A phenylalanine on a helix near the C-terminus of the target, a MYND-type domain-containing protein from Auriculariales sp. MPI-PUGE-AT-0066, offered its ring to a 93-residue minibinder. All structures and outcomes described here were computed, and none was checked by experiment.

Target: MSLSSRPDTMLFTLIEQFEELYMCGGPSCLRRAEELEKPLRKCQRCRLLRYCSTDCQLEGWNWQQSPHKITCKMIPRFTAILGNVNETHGHIDNVSERIYRAVEDAGVSWHDGDLVATALSKLIFLREAIERT

Starting binder: MSEELEEALKFLDDARELLSVLRKLVELMRRGESEERVERRLREFEEVYERFEEKIKEFKNPRYREKLERILEYMRRFAEEWLERYLERRRRR

Structure prediction before any mutation:
Amino acid sequence: MSLSSRPDTMLFTLIEQFEELYMCGGPSCLRRAEELEKPLRKCQRCRLLRYCSTDCQLEGWNWQQSPHKITCKMIPRFTAILGNVNETHGHIDNVSERIYRAVEDAGVSWHDGDLVATALSKLIFLREAIERT
Amino acid sequence: MSEELEEALKFLDDARELLSVLRKLVELMRRGESEERVERRLREFEEVYERFEEKIKEFKNPRYREKLERILEYMRRFAEEWLERYLERRRRR
Repeated sequence: MSLSSRPDTMLFTLIEQFEELYMCGGPSCLRRAEELEKPLRKCQRCRLLRYCSTDCQLEGWNWQQSPHKITCKMIPRFTAILGNVNETHGHIDNVSERIYRAVEDAGVSWHDGDLVATALSKLIFLREAIERT
Repeated sequence: MSEELEEALKFLDDARELLSVLRKLVELMRRGESEERVERRLREFEEVYERFEEKIKEFKNPRYREKLERILEYMRRFAEEWLERYLERRRRR
């Protein structure tokens, strides 16, 4: 998996990567929609994680290694920030500054951002660790 | 789930320490703090980074080592890119 080349925070790179992966967030599944040959349903609350079934969603919600129930409500604040930054025209060299300013202005905790980043990193790591070619 | 895989996931939990140090360093650079303060915080980042690099060597699975290393390398490059911007801004003055 390649990361975005934009000079921004790790969290926002991971969010973009998750949108591009298009994979089930169930820790026992983690298959992409194209591998399952069916669409995935977004979590209505966080609007980032997707699931192929309610069983996978429940597993992710209660996953002992990184329960989605902890980070689910944190995610929309960060994806909203990313969406607003991406919609404004600007030079690439100021994207990270705009992100830091937007987080500061919104009063959002970077501690929560670190928890979200860790949760996303675990799912990506797990997907790549079990992937065989 | 294997024991080594669980250790890798725990490594990612522990790596929040490195993320916190990285953020503090980047904030000093963003605020335009003195080169002495930035250099001190950069040394702190490098010390923590090296601890995690040493922990990666304890993994036996080479695929795990490679992927954990990529995560750390991303953080290092992020710090380096901010440092380059910081130094460029100061040279223009």

Binder helices 1 and 3 formed the interface. Helix 1 ran from target F125 past K122 and D114 to Y100, while helix 3 reached from F125 to the target's N-terminal loop. Each step mutated the best design so far and was compared with it.

The first step, R16M in helix 1, left predicted binding about the same. Methionine lay against target D114, L115 and T118 just as arginine had, suggesting that a long side chain could serve here without a charge. R16 was retained.

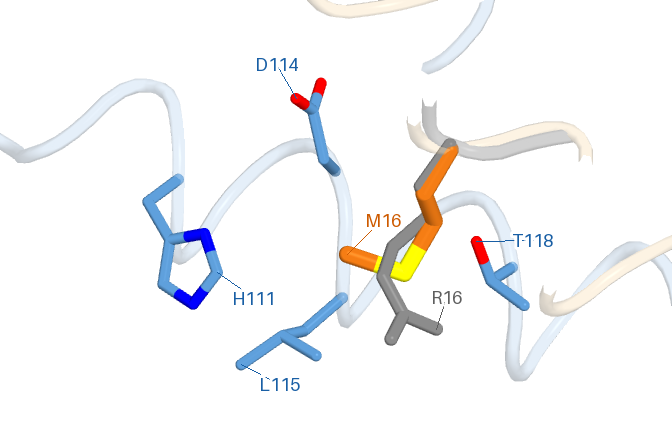
R16M beside target D114, L115 and T118, with the old side chain gray, the new one orange and target residues blue. In every panel, a dashed line is a polar contact in that particular model; only those that persist from model to model count as bonds in the text.

R63K, in helix 3, was neutral in the calculation. Arginine had hydrogen-bonded to the backbone of target E128 and E131, whereas lysine only grazed target R132. Those bonds apparently contributed little, and the mutation was set aside.

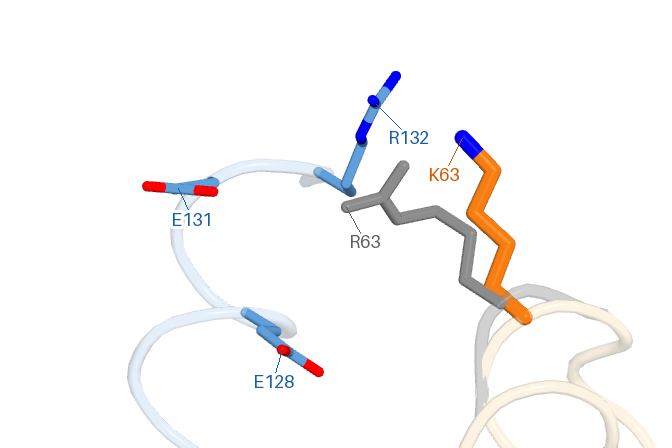
R63K near target E128, E131 and R132.

R85I, also in helix 3, made no appreciable difference to the prediction. Isoleucine gave up arginine's contact with target P7, but binder W82 gained a hydrogen bond to target S96, and binder R89 a salt bridge to target E97. These may have offset the loss. R85 stayed.

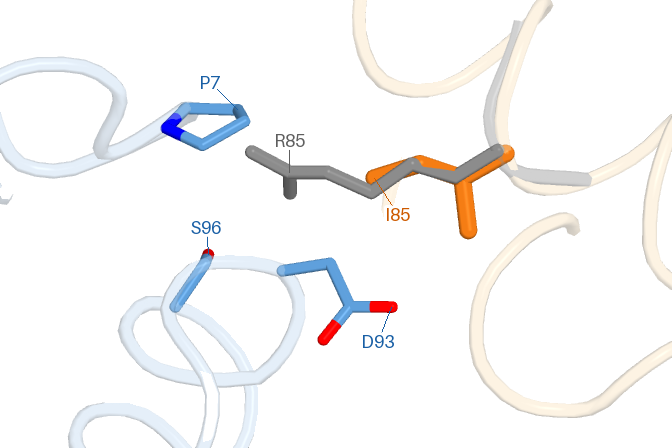
R85I with target P7, D93 and S96.

R23I, in helix 1, was strongly disfavored by the calculation. Isoleucine still touched target W110 but could not replace the salt bridge to target D114. Arginine probably suited this spot because it offered both a hydrocarbon stem for the ring and a positive tip for the carboxylate.

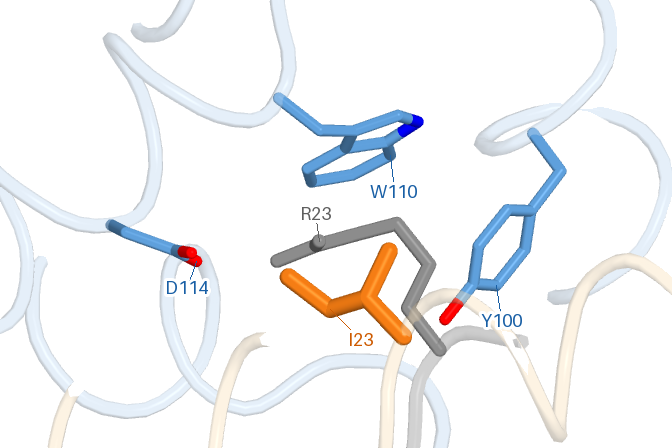
R23I among target Y100, W110 and D114.

L12A+D13S was predicted to diminish binding sharply. In helix 1, L12 had nestled against target S121, K122 and F125, and D13 had formed a salt bridge with that lysine. With both shortened, the binder could not be placed reliably, and the blame could not be divided between them.

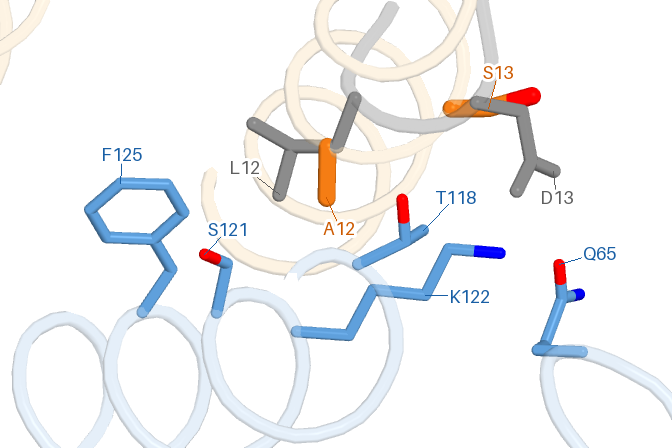
L12A+D13S facing target S121, K122 and F125.

L12S alone was heavily disfavored by the calculation. The binding geometry again became uncertain, although D13 was present. Small, polar serine presumably could not cover the target's F125 ring and K122 stem as leucine had. The starting sequence remained the best design so far.

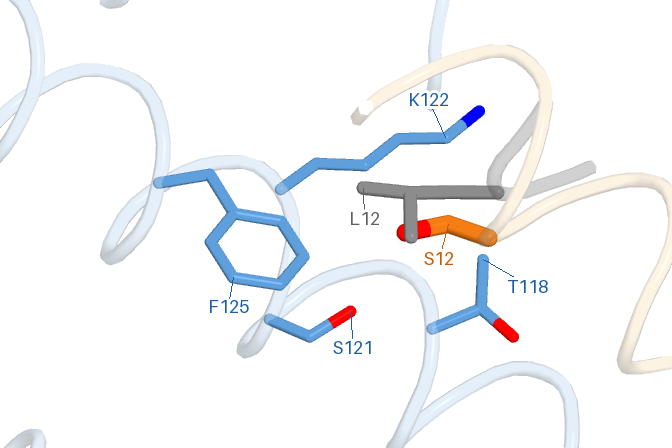
L12S opposite target T118, S121, K122 and F125.

L9Q+K67E brought a large drop in predicted binding. L9 in helix 1 had rested against target W63, Q65 and K122, while K67 in helix 3 had touched target F125 and paired with target E128. No dependable arrangement emerged for the mutant. Lost hydrophobic contact, repulsion between glutamates, or both could have been responsible.

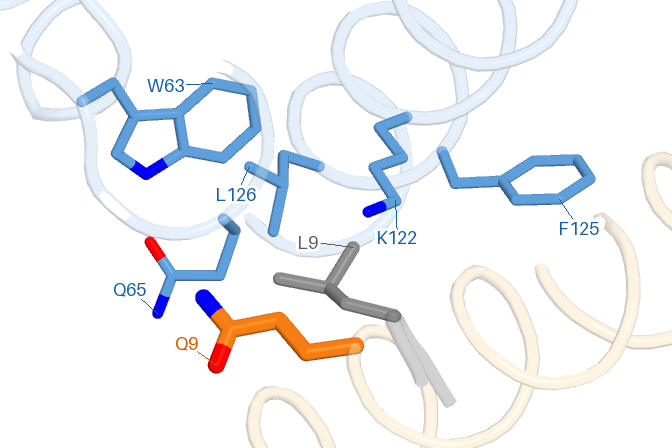
L9Q among target W63, Q65, K122 and L126.

A8V, in helix 1, was neither favored nor disfavored. Valine met target F125 as alanine had, but binder L12 lost touch with the ring, so the added bulk seemed merely to redistribute contacts. Alanine was kept.

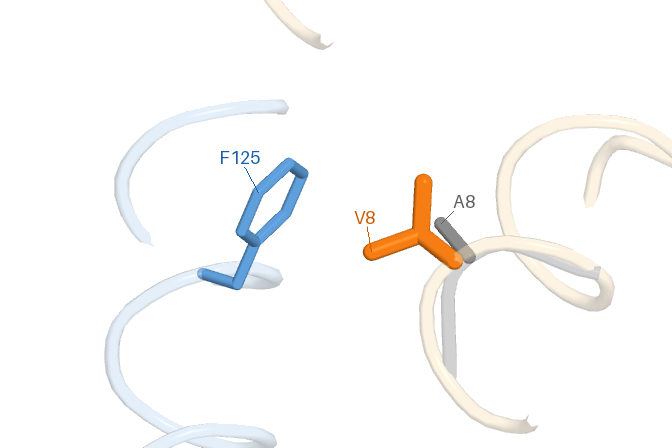
A8V next to target F125.

F78H, in helix 3, was predicted to boost binding. Phenylalanine had leaned on target P7, D8 and T9; histidine kept the T9 contact and hydrogen-bonded to target Y100. Binder Y74 and W82 also gained hydrogen bonds, to the target's D8 backbone and S96, respectively. A smaller ring with polar nitrogens plausibly fitted these polar surroundings better. This became the best design so far.

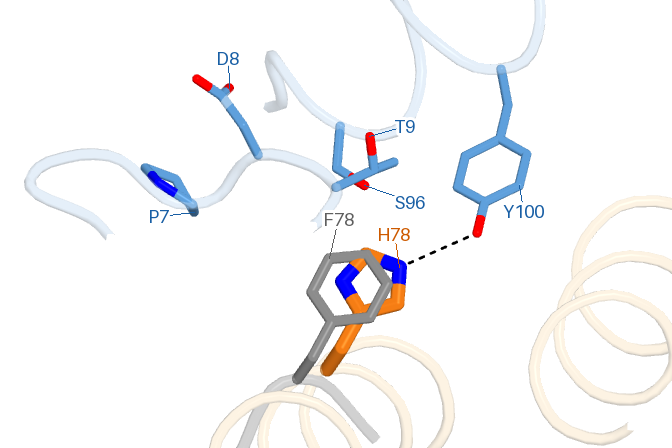
F78H near target P7, D8, T9 and Y100.

With L12I+L19R, both in helix 1, predicted binding hardly moved. Isoleucine preserved the contacts with target S121, K122 and F125, consistent with a need for hydrophobic bulk. L19 had touched target D114, while arginine only brushed that residue and target M10, A117 and T118. The pair was not adopted.

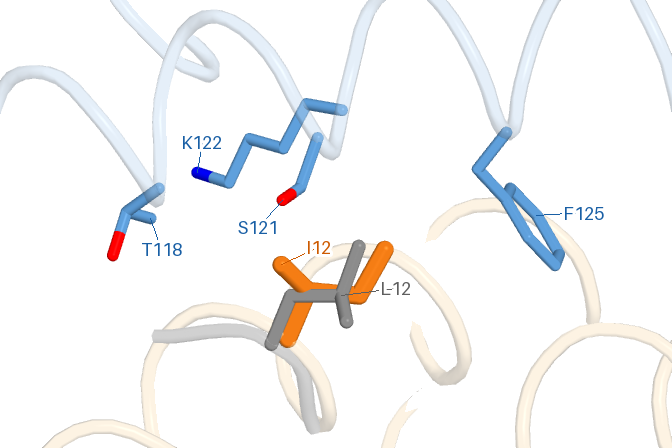
L12I against target S121, K122 and F125.

The calculation disfavored W82L+R85Y, in helix 3. Tryptophan had spanned target S96, E97 and Y100 and hydrogen-bonded to the serine, whereas leucine scarcely reached target P7 and S96. Tyrosine improved on arginine's faint contact with target N94 and hydrogen-bonded to E97. Losing the indole was a likely cause, though it was not tested alone.

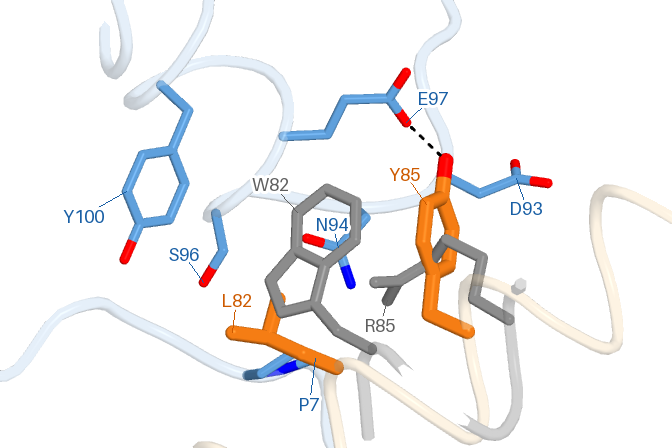
W82L+R85Y near target N94, S96, E97 and Y100.

E6D+L9Y, in helix 1, was predicted to diminish binding. Either acid at position 6 only skimmed target Q65, and tyrosine kept leucine's partners, target W63, Q65 and K122. However, binder L5 lost target L126 and binder L12 lost target F125. The larger ring may have displaced its neighbors, but its effect was not isolated.

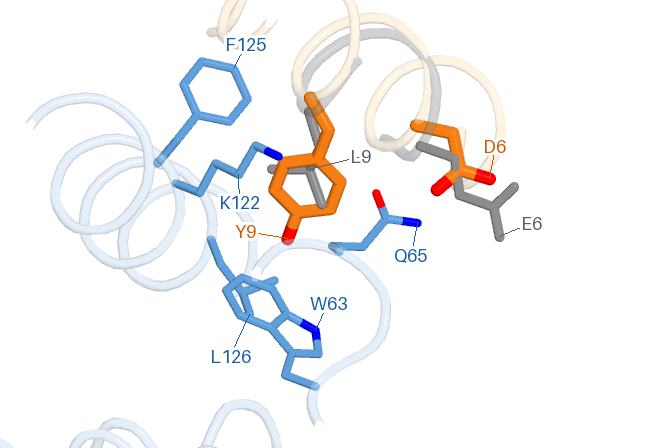
E6D+L9Y beside target W63, Q65 and K122.

V26I+Y74F left the prediction essentially level. In helix 1, isoleucine touched target Y100 as valine had. In helix 3, phenylalanine lacked tyrosine's hydrogen bonds to target T13 and the backbone of target D8 and T9, yet still lay along those residues and M10. The ring seemed to matter more than its hydroxyl. Neither mutation was kept.

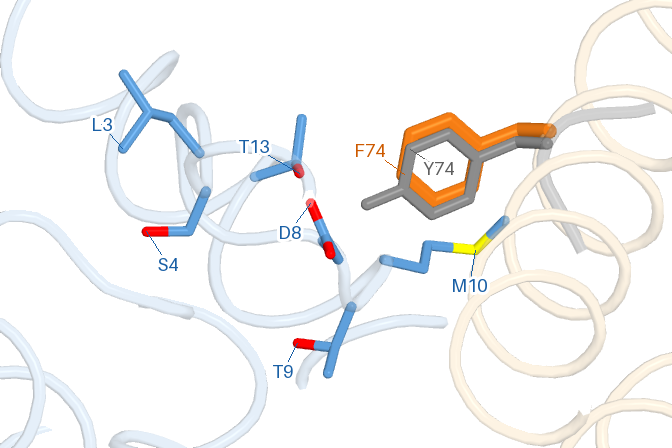
Y74F alongside target D8, T9, M10 and T13.

L5M+L19R, in helix 1, was favored by the calculation. Methionine retained leucine's contacts with target F125 and L126. R19 kept the contact with target D114 and added a hydrogen bond to the backbone of target T9, a residue that binder L22 and R23 now also engaged. A firmer hold on this loop could explain the gain, but L19R had brought no benefit alongside L12I, so neither mutation could take sole credit. Both were carried forward.

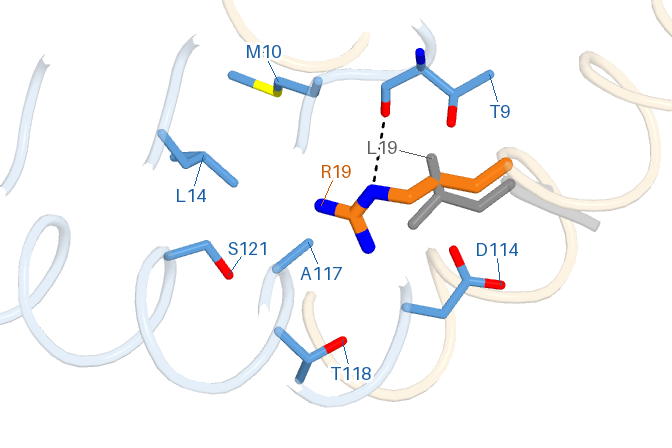
L19R near target T9, M10 and D114.

H78Y, in helix 3, lowered predicted binding. Histidine had hydrogen-bonded to target Y100 and the backbone of target R6. Tyrosine bonded to the target's D8 backbone instead, and binder R23 and M75 lost their contacts with target T9. Like phenylalanine, it appeared less able than compact histidine to link the loop with Y100. H78 stayed.

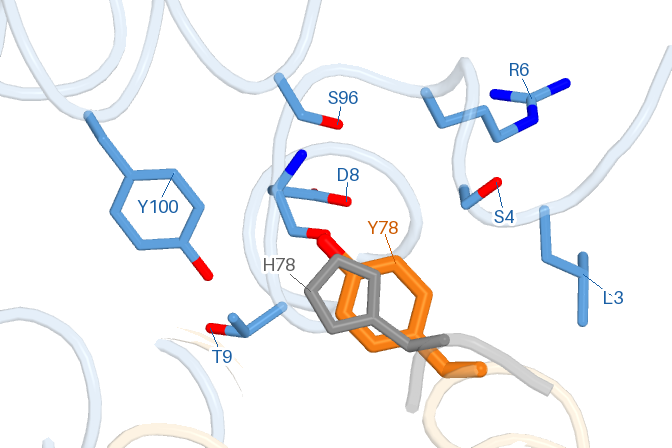
H78Y among target R6, D8, T9 and Y100.

K67I+R77D, in helix 3, had little net effect on predicted binding. Isoleucine touched target F125, E128 and A129 but gave up lysine's salt bridge to E128. Aspartate replaced a like-charge encounter with target R6 by a salt bridge. The loss and gain may have canceled, and the pair was not retained.

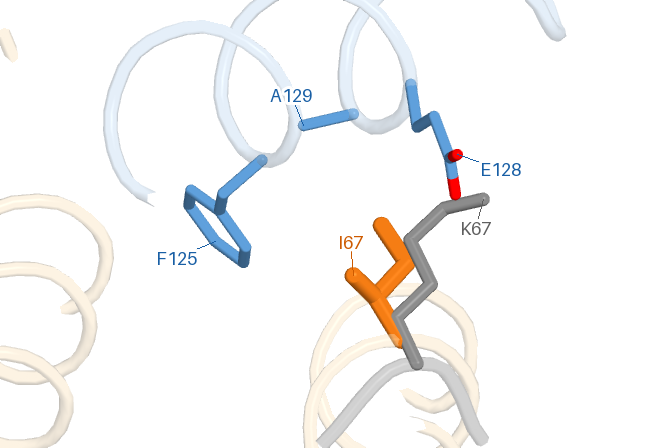
K67I against target F125, E128 and A129.

The best design overall carried L5M+L19R+F78H. The calculation strongly favored it over the start and modelled its interface with confidence.

Final binder: MSEEMEEALKFLDDARELRSVLRKLVELMRRGESEERVERRLREFEEVYERFEEKIKEFKNPRYREKLERILEYMRRHAEEWLERYLERRRRR

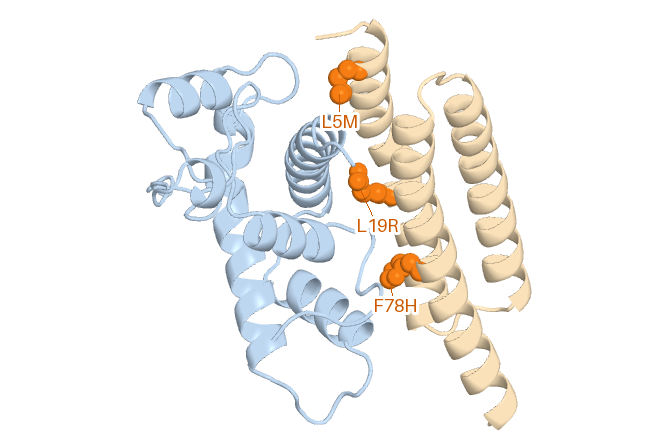
The final complex, with the target pale blue, the binder pale orange and side chains that differ from the start as orange spheres.

For this target, the predictions favored hydrophobic cover around F125 and K122, supplied by binder M5, A8, L9, L12, Y64 and L68. Position 12 called for leucine or possibly isoleucine, and small residues there were best avoided. Leucine was the safest choice at 9, although its replacements were tried only in pairs. Binder R23 supplied the positive charge favored beside target D114, which argued against a purely hydrophobic substitute.

Toward the target's N-terminal loop and Y100, the predictions favored histidine at binder position 78 over phenylalanine or tyrosine, and R19 in combination with M5. They also supported keeping an aromatic ring at 74 and, tentatively, tryptophan at 82, while avoiding glutamate at 67 opposite target E128. Binder positions 16, 63 and 85 tolerated substitution, so effort was better spent preserving the hydrophobic patch, the R23 salt bridge and the hydrogen bonds to the loop.